# Fitting a nanobody to regulator of ribonuclease activity B

How can a binder grip a surface crowded with carboxylates? Acidic side chains are well served by water, and burying them is costly unless they find new partners. Regulator of ribonuclease activity B, from Gammaproteobacteria, poses this problem at a site where acidic and hydrophobic residues mingle across helices, strands and loops.

Target sequence: MYDLTALRQQTDEIIDNLLKDGSDPEALHIIEHHIAHHDFDKLEKLVVDAYKLGYEISEAEEIEDDQGNVLFVCDIVSEVKLNGDIITAQQQELLPLIEKAAAEYEGWGTYFEDPNAEEDEYGDDGEFFDDEDEADFNNAKVH

Starting nanobody: QVQLQESGGGLVQPGGSLRLSCAASGTNSGMYTAGWYRQAPGKERELVASITLRGSTNYAESVEGRFTISRDNVKNTLYLQMNSLKPEDTAMYYCRDYRHNSWGQGTQVTVSS

Modelled complex:
């Protein structure tokens, strides 16, 4: 079970730091919720549910966990204002799905320097997310 | 990307204590799930301890009971409290952000008489 009070405090600090570094609170930011799971099929079911709620989904990527085992990661993505109430509401919506899938929530982040950056993890490269009706997890993300 | 900076290393006698810190900074995000690794000369880098966002921890057998990993989610900082230090703990210590696969530059810990 995640501590929502601790998550809110963390979100507020991240936002405060981003604003001090020059982020515009009225601009839309690409917000990435970081998700991990050792079971690709369970991750896939989770991201389909998030997609139905209106989120974009990045390509899954394979990394190594702390014990050297394969871990699948992806981002649940939206474009919203840099606002603690909005991001906390997203967490409150997503965490029940994450816990149902037995996935790990690893926090959230955003791009500060170029909100239009063309990185694969946002699903904006067009190859795997040009069909927004389903998550495209047929391949691990290649570096 | 996330930038990680370790601090708190140094020279200490056997049985002593040190507290390492890893501060995350950068334009993309903070550090959530993270760990400490170490590398002694001529050896491979090995996991020391890790901690998830919800606070689940994992420790290498060689440090269990002596080291404690913790985090300050408000300051986005990872800590490693090292007690009862032994000469075999001598190594360069690195923090790692697993999501971004980012590493710090390292901080040297030397345990010597």
């Amino acid at each position: 079970m995640y501590d929502l009070t601790a998550l809110r405090q963390q979100t507020d600090e991240i936002i405060d730091n981003l604003l001090k570094d020059g982020s515009d609170p009225e601009a839309l930011h690409i917000i990435e919720h970081h998700i991990a799971h050792h079971d690709f099929d369970k991750l896939e079911k989770l991201v389909v549910d998030a997609y139905k709620l209106g989120y974009e989904i990045s390509e899954a990527e394979e990394i190594e966990d702390d014990q050297g085992n394969v871990l699948f990661v992806c981002d649940i993505v939206s474009e919203v204002k840099l606002n603690g109430d909005i991001i906390t509401a997203q967490q409150q919506e997503l965490l029940p799905l994450i816990e149902k899938a037995a996935a790990e929530y690893e926090g959230w982040g955003t791009y500060f320097e170029d909100p239009n950056a063309e990185e694969d993890e946002y699903g904006d490269d067009g190859e795997f997310f040009d069909d927004e009706d389903e998550a495209d997890f047929n391949n691990a993300k290649v570096h | 990307q996330v930038q990680l900076q370790e601090s708190g290393g140094g020279l200490v006698q056997p049985g002593g204590s040190l507290r390492l810190s890893c501060a995350a900074s950068g334009t993309n995000s903070g550090m959530y799930t993270a760990g400490w690794y170490r590398q002694a000369p001529g050896k491979e880098r090995e996991l020391v301890a890790s901690i998830t966002l919800r606070g689940s921890t994992n420790y290498a057998e060689s440090v269990e009971g002596r080291f404690t990993i913790s985090r300050d989610n408000v300051k986005n900082t990872l800590y490693l409290q090292m007690n009862s230090l032994k000469p075999e703990d001598t190594a360069m210590y690195y923090c790692r952000d697993y999501r971004h696969n980012s590493w710090g530059q390292g901080t040297q810990v030397t345990v010597s008489s």

Residues are numbered sequentially along each chain, not by an antibody scheme. All structures and binding outcomes here are computed, with no affinity measurements behind them. Each round applies one or more swaps to the incumbent, the best nanobody so far.

## Round 1

Gly30 lies in CDR1 and has no assignable contacts, since the starting nanobody cannot be placed reliably. What does G30Q do?

Prediction: The swap is predicted to impair binding and is dropped. The placement remains uncertain, so no contact explains the result.

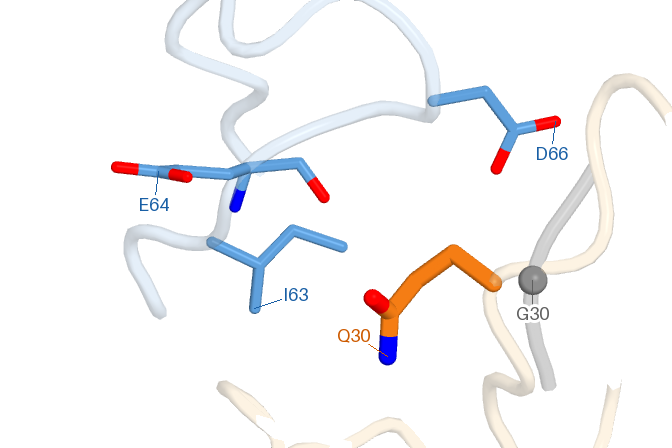
G30Q near target Ile63, Glu64 and Asp66, with the old binder overlaid on the new pose, the old side chain gray, the new one orange and target residues blue. These views use one predicted model apiece and draw its polar contacts as dashes; the text counts only contacts that most of the models share.

## Round 2

Tyr98, in CDR3, likewise has no dependable contacts. How does Y98V fare?

Prediction: Y98V is predicted to improve binding and is kept. A credible pose emerges, with Val98 grazing the target's Ile63, Glu64, Asp65 and Leu71. Such light contact suggests that shedding the bulky ring matters more than anything valine adds.

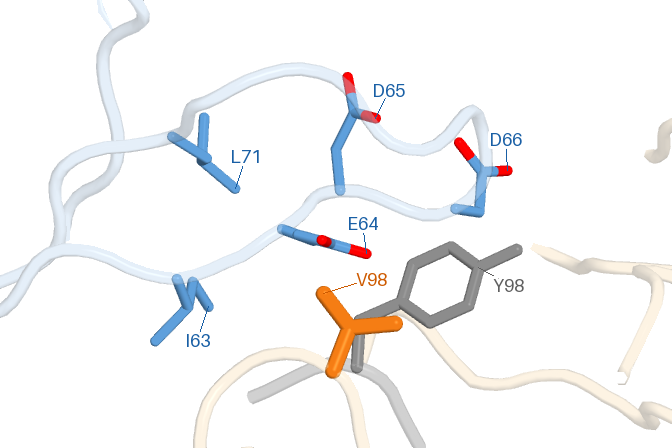
Y98V with target Ile63, Glu64, Asp65, Asp66 and Leu71.

## Round 3

Tyr32 in CDR1 brushes the target's Glu106, while Leu53 in CDR2 rests against its Leu7 and Glu106. What follows from Y32H with L53F?

Prediction: Together they are expected to improve binding, and both join the incumbent. His32 sits against target His34 and Glu106, and Phe53 extends its position's reach to Tyr105 and Gly107. Binder Tyr37 gains a hydrogen bond to the target's Asp66 backbone, and Val98 settles onto Asp65 and Asp66. Broader contact probably helps, though neither swap can take sole credit.

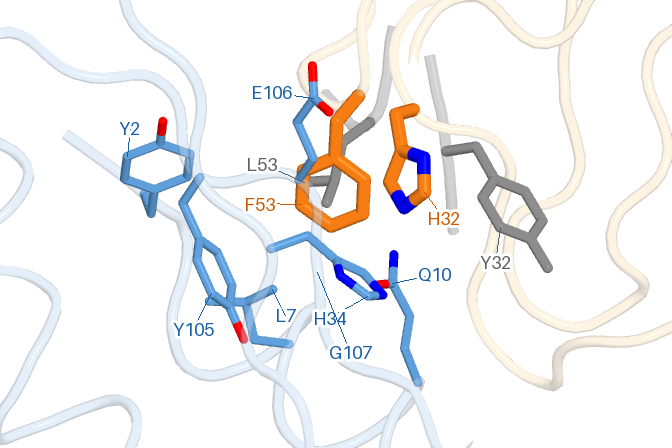
Y32H and L53F with target Leu7, His34, Tyr105, Glu106 and Gly107.

## Round 4

Arg54 in CDR2 leans on the target's Tyr2 and forms a salt bridge with its Glu104. What is the effect of R54L?

Prediction: This swap is predicted to impair binding, so arginine stays. Leu54 meets target Tyr2 and Leu7, but the salt bridge goes, as does the hydrogen bond from binder Thr33 to target Glu106. The added hydrophobic contact apparently cannot repay the polar losses.

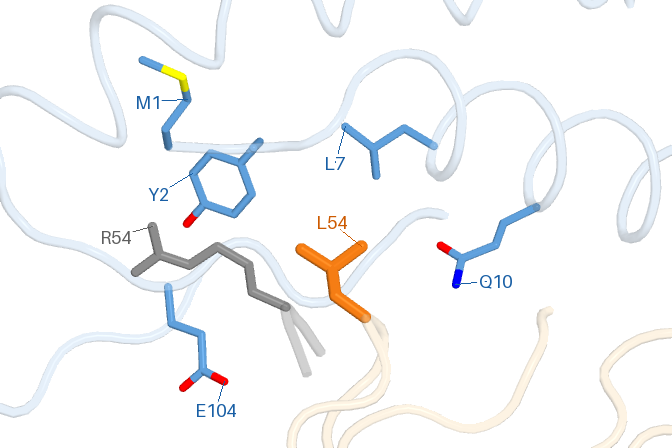
R54L with target Tyr2, Leu7 and Glu104.

## Round 5

Ser50 in CDR2 touches and hydrogen-bonds to the target's Asp66. Arg96 in CDR3 bonds to the backbone of target Glu64 and Asp65. How do S50T and R96Y perform together?

Prediction: The pair is predicted to impair binding severely and is discarded. No trustworthy pose remains. Both swaps alter hydrogen-bonding groups facing one acidic stretch, and this round cannot separate their effects.

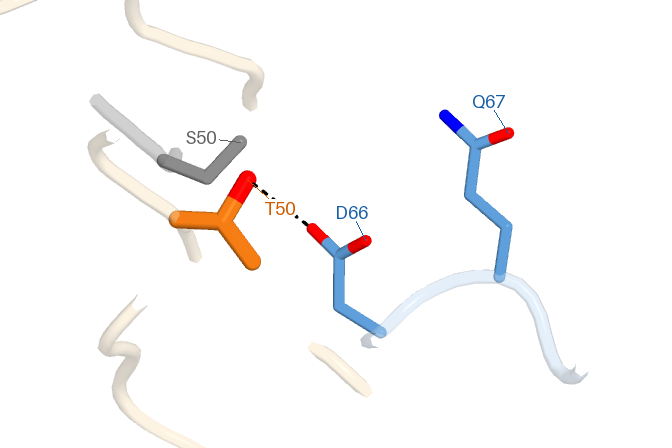
S50T with target Asp66 and Gln67.

## Round 6

Arg54 contacts target Tyr2 and Glu104. Arg99 in CDR3 lies against target His34 and Val73, bonds to the Ile35 and Cys74 backbone, and forms salt bridges with Asp75 and Glu106. What comes of R54Y with R99S?

Prediction: Modelled binding is greatly impaired, and both arginines stay. The nanobody can no longer be placed with confidence. Removing two positive charges from this acidic interface is a plausible cause, with each one's share unknown.

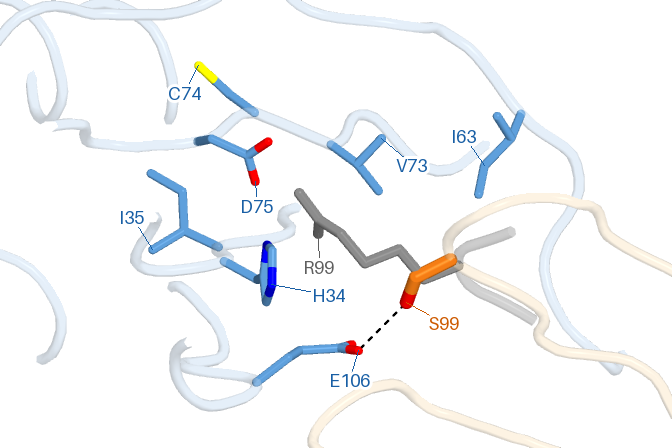
R99S with target His34, Val73, Asp75 and Glu106.

## Round 7

Thr33 in CDR1 rests on the target's Asp66 and hydrogen-bonds to its Glu106. What happens with T33D?

Prediction: T33D is expected to impair binding and is set aside. Asp33 presses against target Glu106, so repulsion between carboxylates is the likely reason. Binder His32, Tyr37 and Val98 also lose contacts.

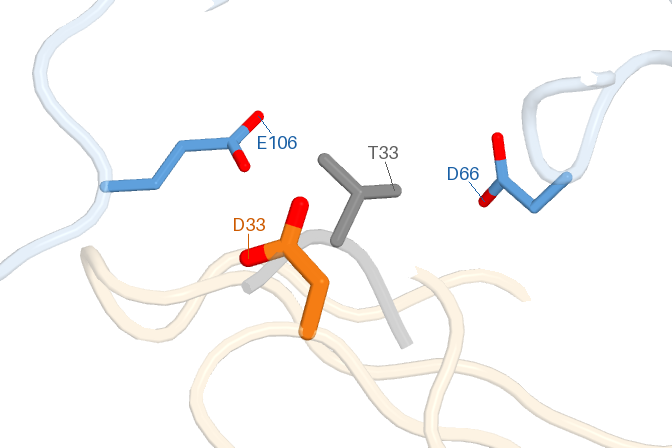
T33D with target Asp66 and Glu106.

## Round 8

Phe53 covers the target's Leu7, Tyr105, Glu106 and Gly107. How does F53N compare?

Prediction: Asparagine is predicted to impair binding, and the incumbent stands. Asn53 only skims target Gln10 and Glu106, and binder Thr33 loses its bond to Glu106. A short amide probably cannot cover the patch as the ring does.

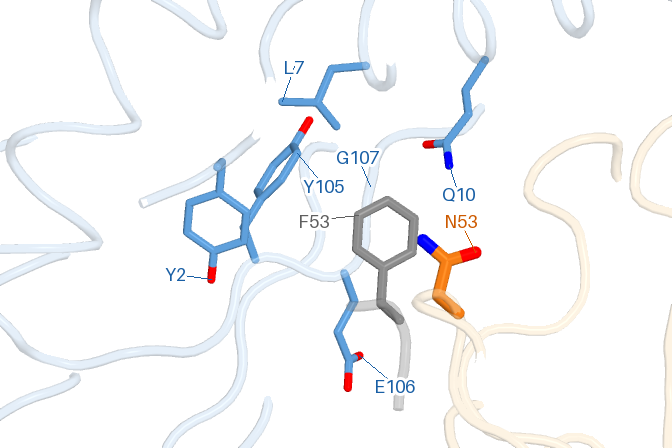
F53N with target Leu7, Gln10, Tyr105, Glu106 and Gly107.

## Round 9

Ser50 bonds to target Asp66, and Phe53 spans target Leu7 and Tyr105 through Gly107. What do S50G and F53Y do in combination?

Prediction: They are predicted to impair binding sharply, and neither is kept. The pose becomes unreliable. One swap removes a bonding hydroxyl and the other adds a hydroxyl to a well-seated ring, so either could be responsible.

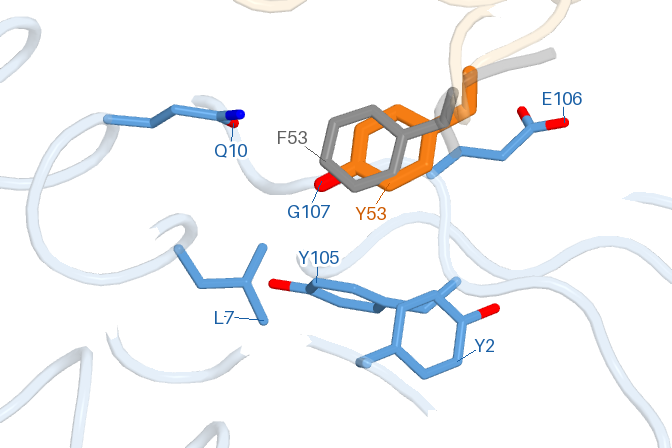
F53Y with target Leu7, Tyr105, Glu106 and Gly107.

## Round 10

Thr33 touches target Asp66 and hydrogen-bonds to target Glu106. What does removing its methyl group, T33S, bring?

Prediction: T33S is predicted to improve binding greatly, giving a new incumbent. Ser33 itself hardly reaches Glu106, and the gains lie elsewhere in CDR1. Binder Gly26, Thr27 and Asn28 form hydrogen bonds to the backbone of target Phe112, Thr110 and Trp108, respectively. Asn28 gives up packing against target Leu18 and Thr110, and His32 leaves target His34. Removing threonine's branch near the backbone may let the loop settle differently.

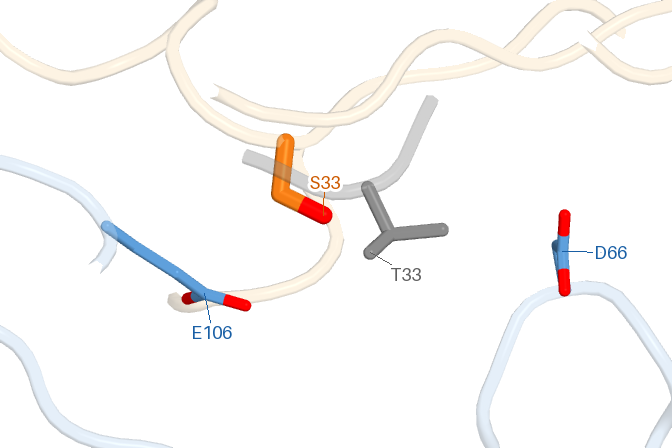
T33S with target Asp66 and Glu106.

## Round 11

Phe53 still lies across target Leu7, Tyr105, Glu106 and Gly107. What is the result of F53I?

Prediction: Isoleucine is expected to impair binding heavily and is rejected. Ile53 keeps only Tyr105 and Glu106. CDR1 gains some contacts but loses hydrogen bonds to target Phe112, Trp108 and His34. Hydrophobicity alone seems insufficient, and the flat ring may also help position the neighboring loop.

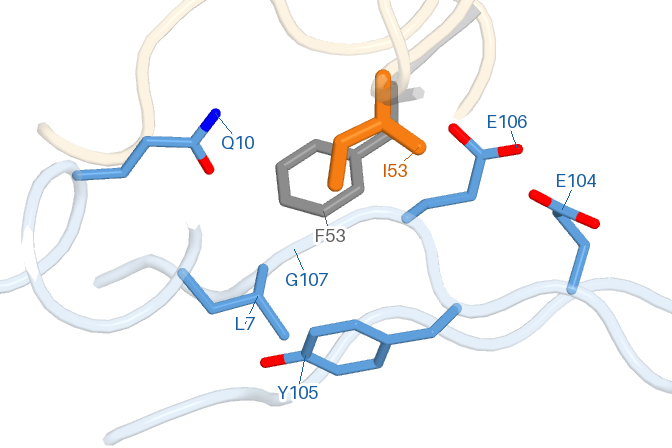
F53I with target Leu7, Tyr105, Glu106 and Gly107.

## Round 12

Asn101 in CDR3 sits against the target's Ile63. How does N101Y turn out?

Prediction: A large impairment of binding is predicted, so asparagine remains. No dependable pose is found. The ring may be too bulky here, although no contacts are available to confirm that.

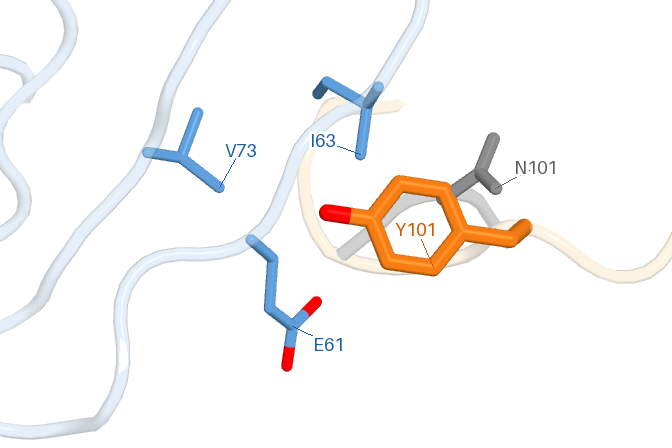
N101Y overlaid on the earlier pose, with target Glu61, Ile63 and Val73.

## Round 13

Asn28 in CDR1 touches target Ile14 and Gly109 and bonds to the Trp108 and Thr110 backbone. Ser50 bonds to target Asp66. What follows from N28R with S50K?

Prediction: These swaps are predicted to impair binding severely, and both are dropped. The placement turns uncertain. Extra positive charge is thus no guarantee, even on an acidic target, and either long side chain may disrupt bonds suited to a short one.

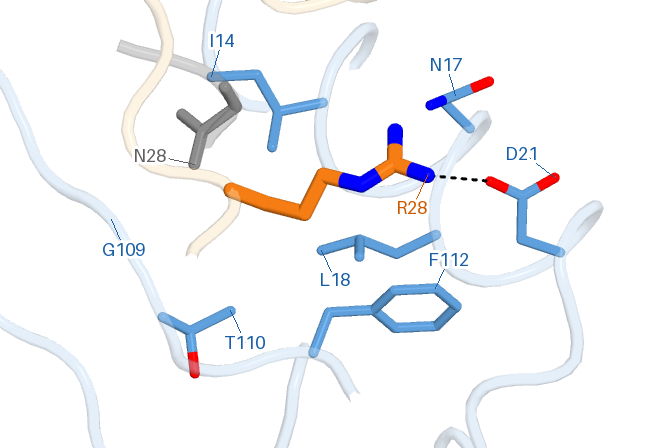
N28R with target Ile14, Gly109 and Thr110.

## Round 14

Arg99 now lies against target His34 and Val73, with a salt bridge to Asp75. What does R99T do?

Prediction: On its own, it is predicted to impair binding greatly, and it is not adopted. There is no convincing pose. Threonine lacks both the reach and the charge of arginine, which probably accounts for the loss.

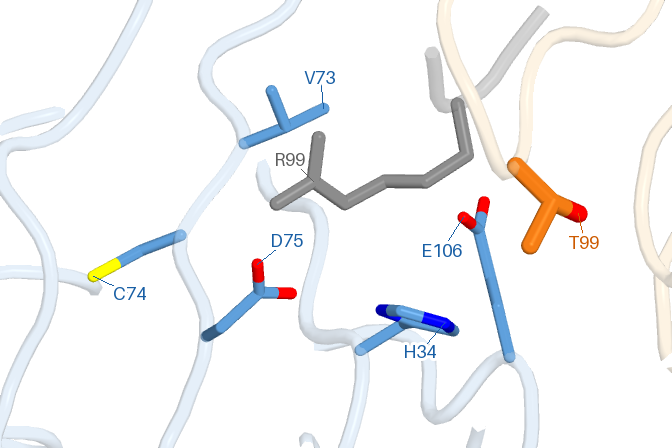
R99T overlaid on the earlier pose, with target His34, Val73 and Asp75.

## Round 15

Ser33 grazes target Glu106, while Phe53 covers target Leu7 and Tyr105 through Gly107. How do S33T and F53L fare together?

Prediction: Restoring both original residues is expected to impair binding sharply, so the incumbent holds. Thr33 also just grazes Glu106, and Leu53 misses Leu7 and Gly107. CDR1 loses its bonds to target Phe112 and Trp108, and binder Leu47 leaves target Asp66. New contacts from binder Arg54, Arg96 and Val98 apparently fail to compensate. The result fits rounds 10 and 11 but does not isolate either swap.

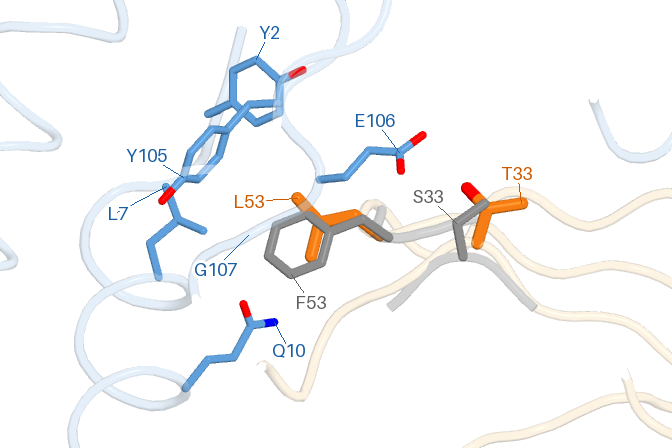
S33T and F53L with target Leu7, Tyr105, Glu106 and Gly107.

## Round 16

Ser33 makes only faint contact with target Glu106. What is the effect of S33L?

Prediction: Predicted binding is essentially unchanged, and serine is retained. The pose shifts, with Leu33 resting on target Asp66 and bonding to Glu106 through its backbone. CDR1 trades contacts with target Thr110, Tyr111 and Phe112 for packing against Leu18, Thr110 and His34. Small size is therefore not essential here, and what leucine shares with serine may be the lack of a branch at the beta carbon.

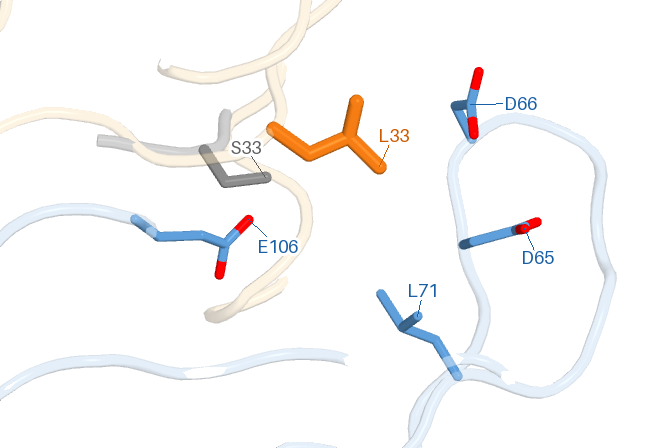
S33L with target Asp65, Asp66, Leu71 and Glu106.

## Round 17

Ser29 in CDR1 hydrogen-bonds to target His34, and Arg99 engages target His34, Val73 and Asp75. What comes of S29G with R99T?

Prediction: The combination is predicted to impair binding greatly and is discarded. A pose survives, but Gly29 merely brushes target Ile14, Trp108 and Gly109, while Thr99 keeps only His34. CDR1 rearranges, losing its bonds to target Phe112 and Trp108. Since R99T alone does heavy damage, the cost of S29G is unclear.

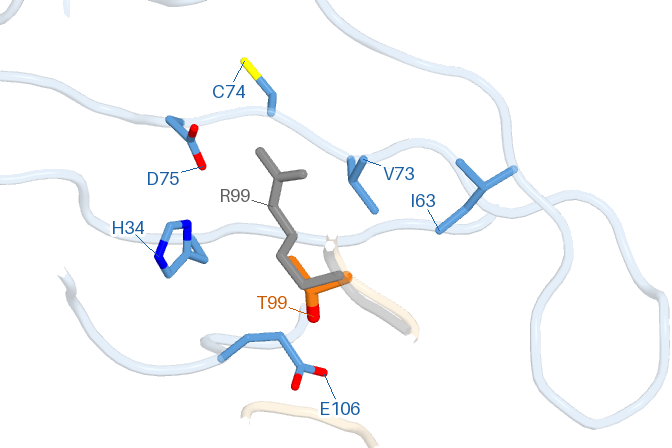
R99T with target His34, Val73 and Asp75.

## Round 18

Arg96 hydrogen-bonds to the backbone of the target's Glu64. How does R96Y perform alone?

Prediction: The swap is predicted to impair binding severely, and arginine stays. No reliable pose remains. This suggests that R96Y could account for round 5, perhaps because a rigid, neutral ring cannot replace a flexible, positive donor beside these acidic residues.

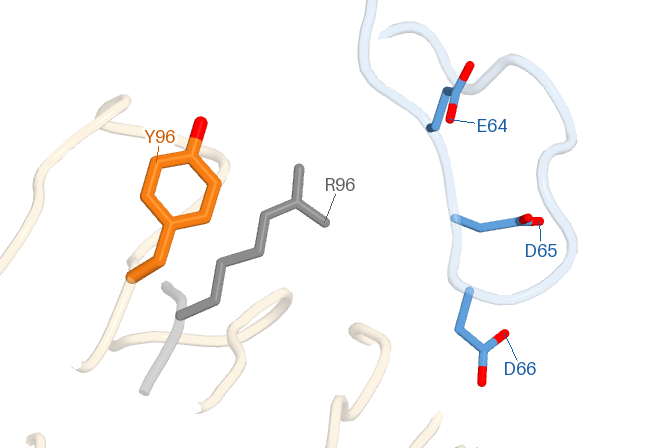
R96Y with target Glu64, Asp65 and Asp66.

## What this target wants from a binder

The best design is the incumbent from round 10, carrying Y32H, T33S, L53F and Y98V. It has a confidently modelled interface and is predicted to bind far better than the start.

Final nanobody: QVQLQESGGGLVQPGGSLRLSCAASGTNSGMHSAGWYRQAPGKERELVASITFRGSTNYAESVEGRFTISRDNVKNTLYLQMNSLKPEDTAMYYCRDVRHNSWGQGTQVTVSS

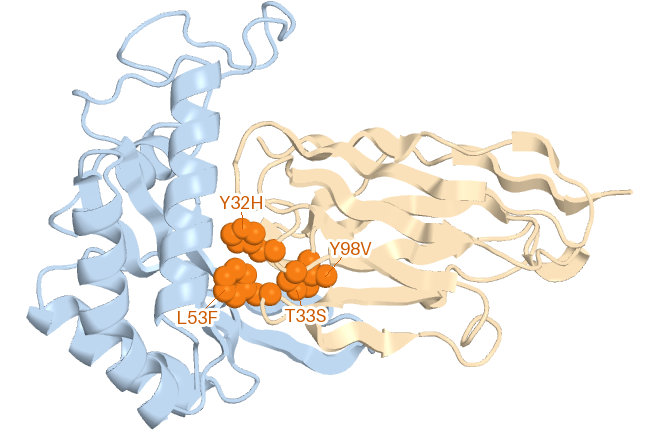
The final complex, with the target pale blue, the binder pale orange and the changed side chains as orange spheres.

The predictions favor a CDR1 that hydrogen-bonds to the target's backbone, with Gly26, Thr27 and Asn28 reaching Phe112, Thr110 and Trp108. Binder Ser29 adds a bond to target His34, and His32 one to the Glu106 backbone. Position 33 does well with serine or leucine, and less well with threonine or aspartate.

In CDR2, they favor the Phe53 ring over target Leu7 and Tyr105 through Gly107. Binder Ser50 bonds to target Asp66, though it is never varied alone. Framework residues add support, with Leu47 on target Asp66 and Val74 on Glu13 and Asn17.

They also favor three binder arginines: Arg99 for target Asp75, Arg96 for the Glu64 backbone, and Arg54, which ends up at target Met1 and Tyr2 rather than Glu104.

The changes to avoid, on these predictions, are neutral replacements for those arginines, an acid beside target Glu106, smaller non-aromatic side chains at binder position 53, and tyrosine at binder positions 98 and 101, where the more compact valine and asparagine are preferred.